# Mutating an antibody Fv against dihydroneopterin triphosphate 2'-epimerase

The target, dihydroneopterin triphosphate 2'-epimerase from Gammaproteobacteria: MSQPDAIIRIKNLRLRTFIGIKEEEIANRQDVVVNVAIHYPADKARDSEDINDALNYRTITKRIISHLENGRFSLLEKLTQDVLNIACEHHWVTYAEVEIDKLHALRYADSVSMTMSWRR

The starting Fv, with its heavy (HC) and light (LC) chains each numbered sequentially: VH: EVQLQESGPSLVKPSQTLSLTCSVTGDSITIGQWSWIRKFPGNKLEYMGYIAALGTTVYHPSLKSRISITRDTSKNQYYLQLNSVTTEDTATYYCARGYLDYWGQGTSVTVSS VL: DIVLTQSPATLSVTPGDSVSLSCRASQSVGRLLHWYQQKSHESPRLLIKYVSTLESGIPSRFSGSGSGTDFTLSINSVETEDFGMYFCQQSDSEISTFGGGTKLEIK

Co-folded model of the target and the binder:
């Protein structure tokens, strides 16, 4: 019997990056919050209990951190698409979803966020 | 609907570089993975490698010293270069999306003096 | 490399027969095993992904089963359009491998 995919969630990853088109946004890093859900068939990992059969979320997280810390972004659409591309790059991934919050974008709201997803 | 189409020469001389183009419509090559596969005489399939969404490439170990997969995202095309070809590189070459759900029609390449 | 061994190499049948094609992996691939059909002068066509999930547009007479190292493609009541080559493919490794194929031919 086949089983549903497992879901790895990277929850509330707080990073600093350049995001926006205003002069102060180009000059200064801002806090963003990244949430990632990654679906993959985990049957082999569950059955073997071998870490090499499991999707390596530490590697994915490190690549997201590096990309944002070394990057500059004008639009939330581009930032979110880039993180989604990292999340779905591993050959086991069947679905991924990324939400990124720009924390200080609006006076009376906690954030403005962008959500993007990809399905194989 | 997603469509892939290979183009390039059908005849290449030994020691030269084989260059092929895959033109993609109905999907963006900036998302997911984009592969090259070849089928040798005798029906043997070999997965050659892929280019991923951010431009990362992964190659079959036996080809790593002479293969290059590149892309032009503005044309929605990706490319195969195989250096220093021999007659053993004679095959039908396919481009395919990600996990091989959409394939091009294939292009026959003969390596001959 | 993960080696996929398909058997039999050739299977001769009459339309209406039910058949099973085997794919054995040299090490476990979990459920990352897929099946393709290739007819003469055509590109491979994905039939079944992840062992048992039929690709859209594939007739229900095709089914897949197995896990780990032993996998089976079954065709219930073969039709004339089903003759051709069948390949299994594993996507567990970063670079996929294919089986050597089974030729399904008319008896």
């Amino acid at each position: 019997m086949s089983q549903p995919d497992a879901i790895i969630r990277i929850k509330n990853l707080r990073l600093r990056t350049f995001i926006g088109i205003k002069e102060e946004e180009i000059a200064n890093r801002q806090d963003v919050v990244v949430n990632v859900a990654i679906h993959y068939p985990a049957d082999k990992a569950r059955d073997s209990e071998d870490i090499n059969d499991a999707l390596n979320y530490r590697t994915i997280t490190k690549r997201i951190i590096s990309h944002l810390e070394n990057g500059r972004f004008s639009l939330l659409e581009k930032l979110t698409q880039d993180v989604l591309n990292i999340a779905c790059e591993h050959h086991w991934v069947t679905y991924a979803e990324v939400e990124i919050d720009k924390l200080h974008a609006l006076r009376y709201a906690d954030s403005v966020s962008m959500t993007m997803s990809w399905r194989r | 609907e997603v469509q892939l189409q290979e183009s390039g020469p059908s005849l290449v001389k030994p020691s030269q570089t084989l260059s092929l183009t895959c033109s993609v419509t109905g999907d963006s090559i900036t998302i997911g993975q984009w592969s090259w596969i070849r089928k040798f005489p005798g029906n043997k399939l070999e997965y050659m490698g892929y280019i991923a969404a951010l431009g990362t490439t992964v190659y079959h170990p036996s080809l790593k010293s002479r293969i290059s997969i590149t892309r032009d995202t503005s044309k929605n095309q990706y490319y195969l270069q195989l250096n220093s070809v021999t007659t053993e590189d004679t095959a039908t070459y396919y481009c395919a999306r990600g996990y091989l759900d959409y394939w091009g029609q294939g292009t026959s390449v003969t390596v001959s003096s | 490399d993960i080696v996929l061994t398909q058997s039999p190499a050739t299977l001769s049948v009459t339309p209406g027969d039910s058949v099973s094609l085997s794919c054995r992996a040299s090490q476990s691939v979990g459920r990352l095993l897929h099946w393709y059909q290739q007819k003469s002068h055509e590109s491979p066509r994905l039939l079944i992904k992840y062992v048992s999930t039929l690709e859209s547009g594939i007739p229900s007479r095709f089914s897949g089963s197995g896990s780990g190292t032993d996998f089976t493609l079954s065709i219930n009541s073969v039709e004339t359009e089903d003759f051709g080559m069948y390949f299994c493919q594993q996507s567990d490794s970063e670079i996929s491998t294919f089986g050597g194929g089974t030729k399904l031919e008319i008896k």

Every structure and every effect on binding here is a computational prediction, not a measurement.

## Step 1: HC L54G and LC G30E

Predicted affinity falls sharply from the starting design, which remains the incumbent. HC L54, in CDR-H2, packs against the target's helical N85 and I86, and glycine has no side chain to offer them. LC G30, in CDR-L1, only grazes target K44. The variant cannot be placed reliably, so its contacts are unknown.

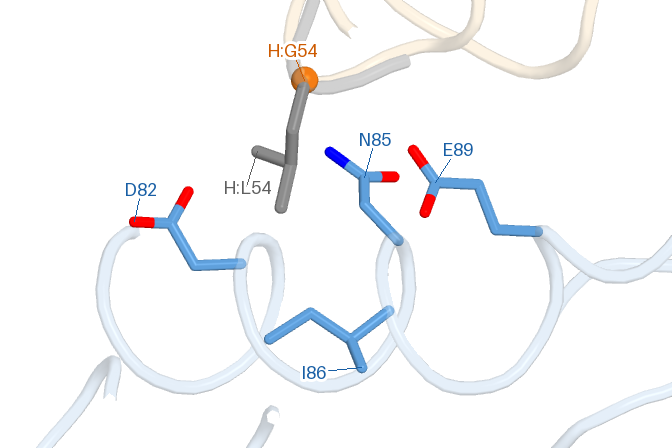
HC L54G, overlaid on the earlier pose near target N85 and I86, with the old side chain gray, the new one orange and target residues blue. The close-ups each come from a single predicted structure, whose polar contacts are dashed; the description keeps to bonds found in a majority of the models.

## Step 2: LC R31K and LC E94Y

This pair is predicted to be strongly deleterious. LC R31 forms salt bridges with target D5 and D43, hydrogen bonds to the Q3 backbone and lies against P41. Lysine keeps the charge but lacks arginine's branched set of donors. LC E94, in CDR-L3, contacts target H91. Again no dependable pose emerges, and either mutation could be responsible.

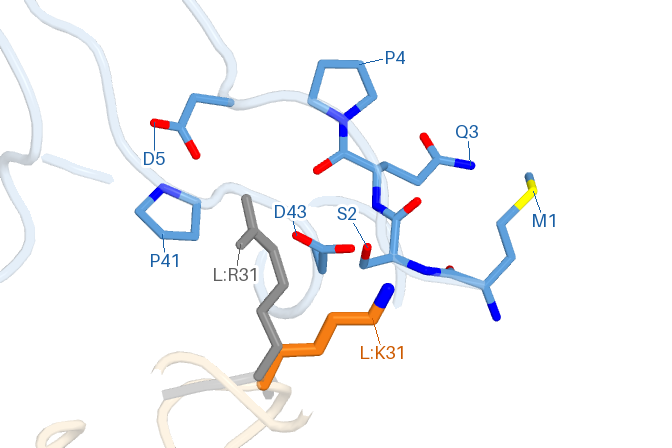
LC R31K, overlaid on the earlier pose near target Q3, D5, P41 and D43.

## Step 3: HC L54T and LC L32F

The modelled interface improves, and both mutations enter the incumbent. HC T54 still packs against target N85 and I86, but also touches and hydrogen bonds to E89, a bond leucine's side chain cannot make. LC F32 keeps the leucine's partners, target P41 and W92, whose rings plausibly suit an aromatic neighbour. The two contributions cannot be separated.

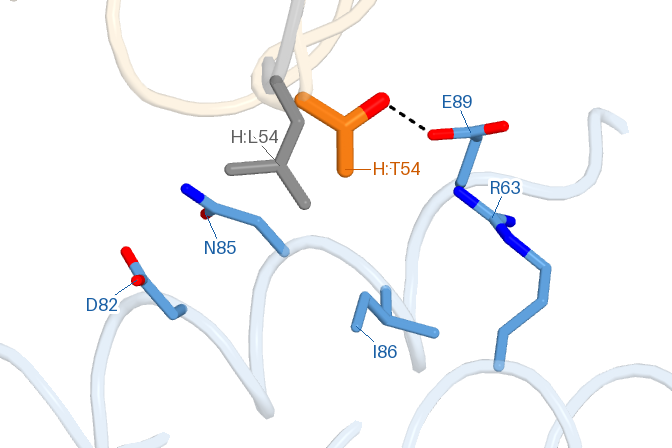
HC L54T beside target N85, I86 and E89.

## Step 4: HC G32L and HC T54S

The variant is inferior by the score. HC S54 lacks threonine's methyl group and only brushes target R63 and E89, giving up both packing and hydrogen bond. In CDR-H1, HC L32 presses on target W118, which glycine hardly reached, while HC I31 loses that contact. New hydrogen bonds from HC Y99 to the target's C88 backbone and from LC Y50 to R120 apparently do not compensate.

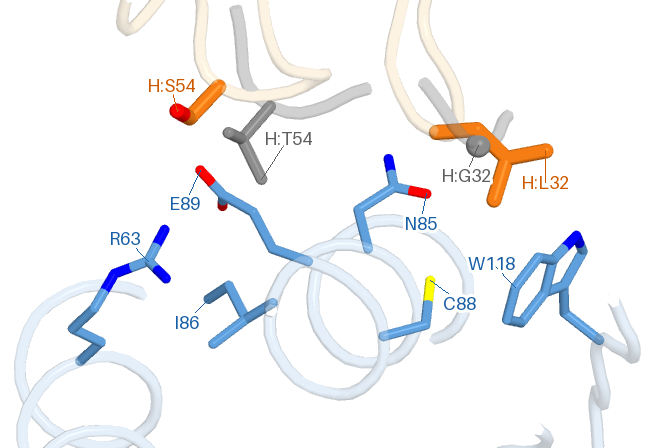
HC T54S and HC G32L near target R63, N85, E89 and W118.

## Step 5: HC A53L and LC R31S

These mutations are expected to reduce affinity greatly. LC S31 hydrogen bonds to target D43 but, short and neutral, loses both salt bridges and the contacts with S2, Q3 and P41, which is the likelier cause. HC L53 rests on target N85 as alanine did, although HC T54 comes away from I86.

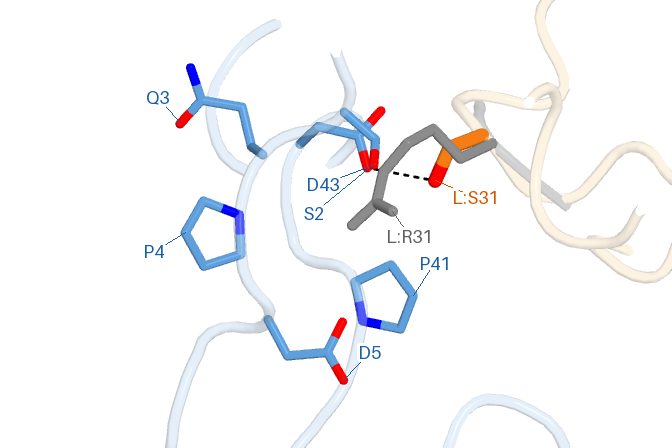
LC R31S beside target Q3, D5, P41 and D43.

## Step 6: HC G32W and HC T54H

The modelled interface deteriorates badly. HC H54 hydrogen bonds to target R63 and E89 but abandons N85 and I86, so an extra polar partner need not mean a better design. HC W32 meets target W118, again at the expense of HC I31, and HC A52 loses its contact with E89.

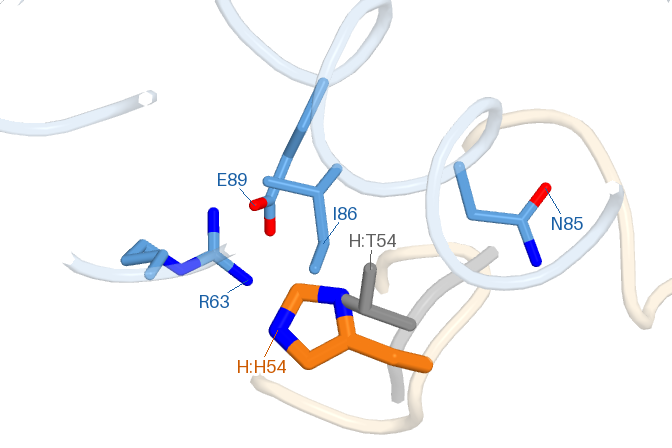
HC T54H among target R63, N85, I86 and E89.

## Step 7: HC I31F and LC Y50V

Predicted affinity drops steeply. In CDR-L2, LC Y50 lies against target P41 and T94, whereas the shorter valine makes no lasting contact. HC F31 trades target W118 for Q81. Packing also disappears between HC T54 and E89 and between LC R31 and P41, suggesting that the disturbance spreads.

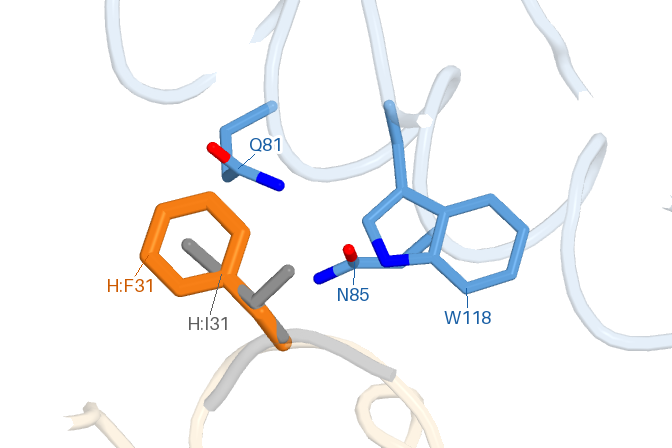
HC I31F near target Q81 and W118.

## Step 8: HC G32L and LC S28K

The pair is predicted to be deleterious. LC residue 28 bonds to target K44 through its own backbone, so lysine keeps that bond and adds no contact. HC L32 once more takes target W118 from HC I31. Both variants carrying this leucine fall behind, hinting that the exchange is a poor one.

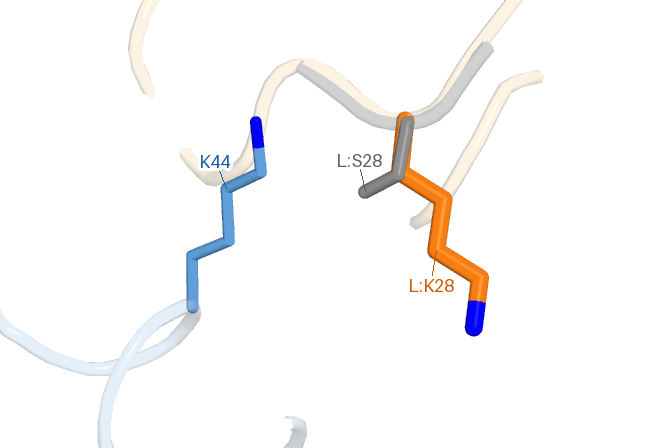
LC S28K beside target K44.

## Step 9: HC A52F and HC Y99Q

Predicted affinity rises, and this pair is carried forward. HC A52 touched only target E89, while phenylalanine spans N85, C88 and E89, probably covering the helix more fully. In CDR-H3, HC Q99 still packs against target R120 but loses tyrosine's bond to its backbone. HC T56 gains a hydrogen bond to E89 as HC Q33 loses one to that residue's backbone.

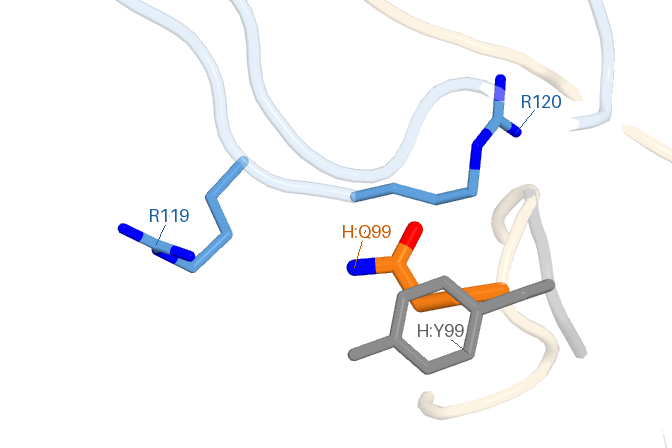
HC Y99Q beside target R119 and R120.

## Step 10: LC Y50S and LC S91D

This variant is far inferior by the score. Like valine, serine at LC 50 loses target P41 and T94, which suggests that tyrosine's reach matters. LC D91, like the serine it replaces, scarcely meets target H91 and W92. HC Q33 also loses a hydrogen bond to R120, and HC T54 and T56 stop packing against E89.

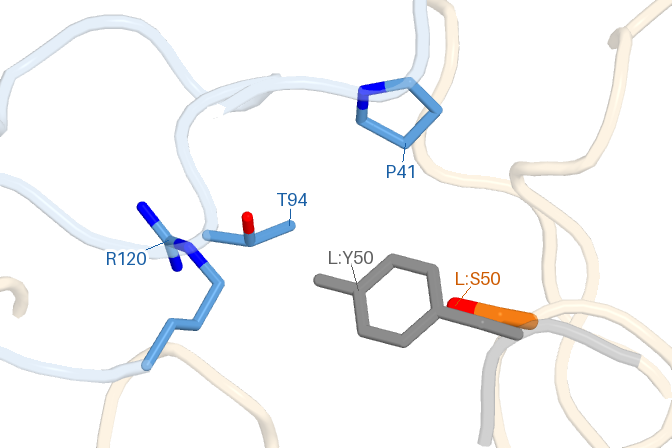
LC Y50S near target P41, T94 and R120.

## Step 11: HC A53S and LC S91L

The modelled interface deteriorates. HC S53 keeps alanine's packing against target N85 and adds a hydrogen bond to it, while LC L91 stays at the margin of target H91 and W92. These contacts do not explain the decline.

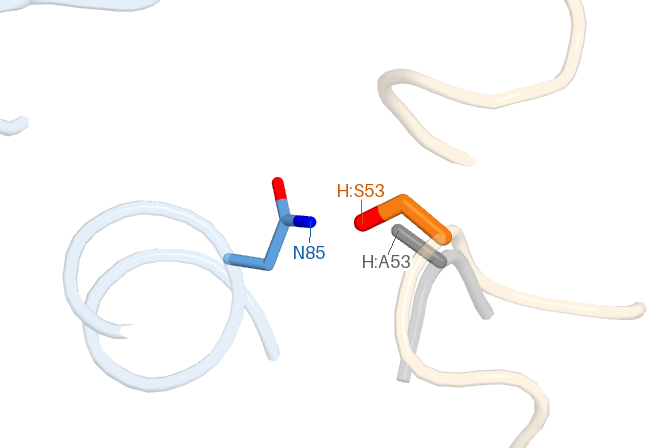
HC A53S beside target N85.

## Step 12: HC I31V and LC F32Y

Together these are predicted to be neutral, and the incumbent stays. The smaller HC V31 keeps target W118 but lets go of Q81, which isoleucine also touches in the incumbent. LC Y32 retains target P41 and W92, and its hydroxyl adds a bond to the P41 backbone. The effects may cancel, or both may be small.

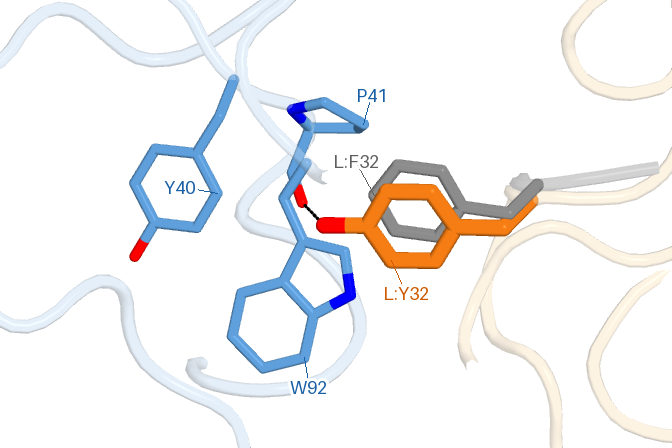
LC F32Y near target Y40, P41 and W92.

## Step 13: HC F52L and LC S28W

The mutations are expected to reduce affinity. HC L52 reaches only target E89, leaving N85 and C88, and HC T56 loses its hold on E89. LC W28 keeps the backbone bond to target K44 and adds packing there, seemingly too little to replace the phenylalanine's coverage.

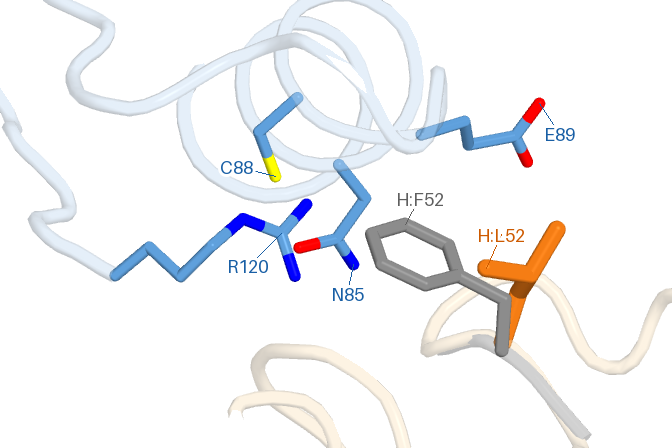
HC F52L near target N85, C88 and E89.

## Step 14: HC F52D and LC S93T

Predicted affinity falls a long way. HC D52 replaces the ring with a negative charge close to target E89, which probably repels it. HC T54 and T56 both lose their hydrogen bonds to that glutamate, although HC Q33 regains its backbone. At LC 93, threonine and serine alike only skim target H91.

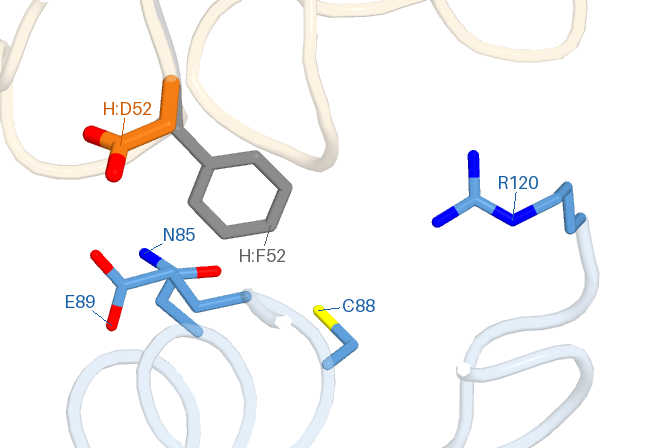
HC F52D near target N85, C88 and E89.

## Step 15: HC F52N and HC T56V

This combination is predicted to be highly deleterious. Neutral HC N52 hydrogen bonds to target E89 but misses N85 and C88, so avoiding repulsion appears insufficient. HC V56, without a hydroxyl, loses its bond to E89 and nearly all contact. HC T54 stops packing there too, and HC Q33 switches from R120 to the E89 backbone.

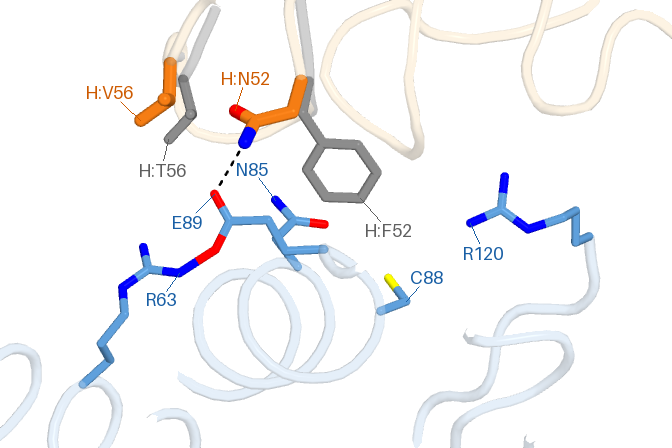
HC F52N and HC T56V near target N85, C88, E89 and R120.

## Step 16: HC T56K and HC V58A

The pair is predicted to be beneficial and joins the incumbent. HC K56 packs against target E89 without threonine's hydrogen bond. A positive charge near that glutamate may help, although no salt bridge is seen. Neither valine nor alanine at HC 58 stays in contact with the target, so the contacts leave the gain largely unexplained.

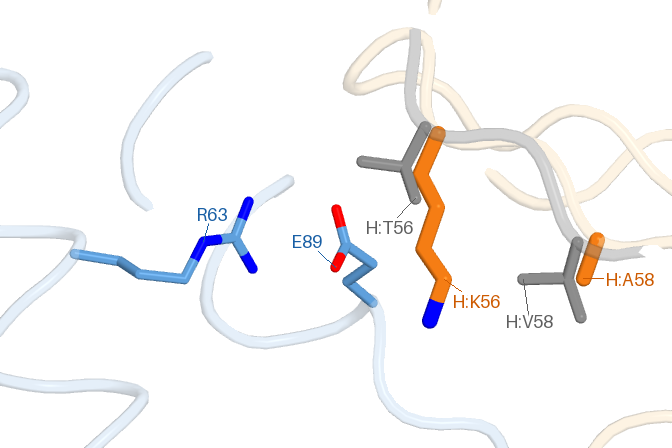
HC T56K and HC V58A near target R63 and E89.

## Step 17: HC F52M and HC K56V

The modelled interface deteriorates severely. HC M52 is hydrophobic but, like leucine, contacts only target E89, consistent with a need for the broad ring. HC V56 still touches E89 but removes the nearby positive charge.

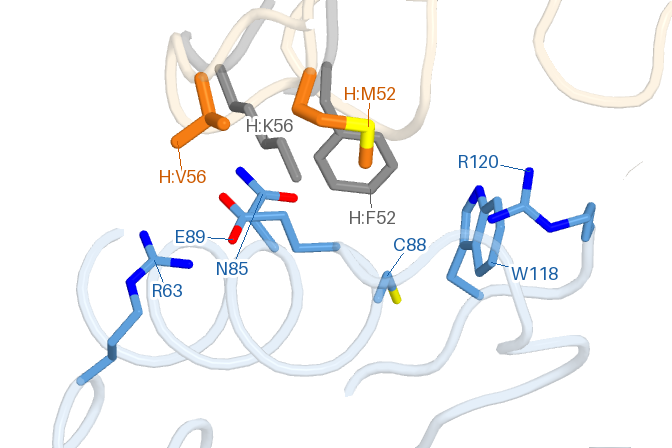
HC F52M and HC K56V near target N85, C88 and E89.

## Step 18: HC G32K and LC R31E

A large fall in affinity is expected. LC E31 preserves contacts with target S2 and Q3, but loses both salt bridges and sets a negative charge beside D43. HC K32, like leucine and tryptophan before it, contacts target W118 while HC I31 loses it.

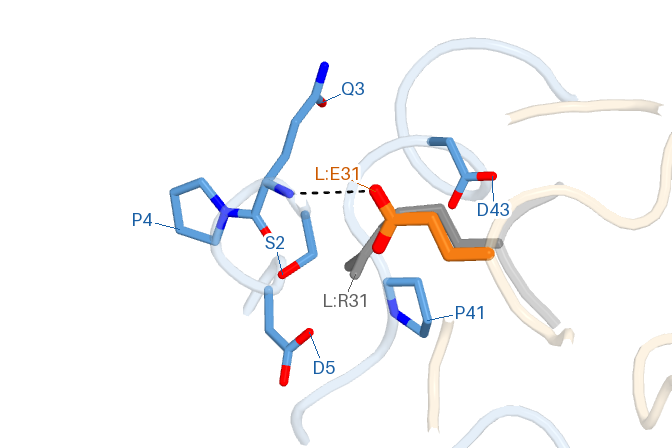
LC R31E beside target Q3, D5 and D43.

## The resulting design

The best design comes from step 16 and carries HC A52F, L54T, T56K, V58A and Y99Q with LC L32F. Its interface is confidently modelled, and its predicted affinity is far above that of the start.

Its sequence: VH: EVQLQESGPSLVKPSQTLSLTCSVTGDSITIGQWSWIRKFPGNKLEYMGYIFATGKTAYHPSLKSRISITRDTSKNQYYLQLNSVTTEDTATYYCARGQLDYWGQGTSVTVSS VL: DIVLTQSPATLSVTPGDSVSLSCRASQSVGRFLHWYQQKSHESPRLLIKYVSTLESGIPSRFSGSGSGTDFTLSINSVETEDFGMYFCQQSDSEISTFGGGTKLEIK

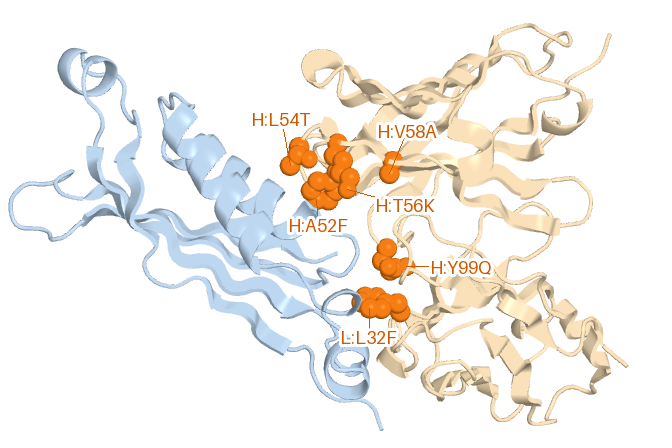
The final complex, with the target pale blue, the binder pale orange and side chains that differ from the start as orange spheres.

## What this target wants

Mutations always came in pairs, so these preferences are inferences. On the target helix bearing N85, I86, C88 and E89, the predictions favor a broad aromatic ring at HC 52, alanine at HC 53, and threonine at HC 54, which both packs and hydrogen bonds. Lysine at HC 56 appears to suit E89. Target W118 seems best served by a branched aliphatic residue at HC 31 with glycine beside it, while glutamines at HC 33 and 99 meet R120.

For the light chain, the predictions favor arginine at LC 31 against target D5 and D43, phenylalanine or tyrosine at LC 32 against P41 and W92, and tyrosine at LC 50 against P41 and T94. LC D92, never varied, forms a salt bridge with target K44 and hydrogen bonds to H91 and W92. Backbone bonds from HC T30, LC S28 and LC E94 hold target N85, K44 and H91, respectively.

The predictions argue against acidic side chains facing target D43 or E89, bulk at HC 32, smaller residues at HC 52 or LC 50, and trading broad packing for an extra hydrogen bond.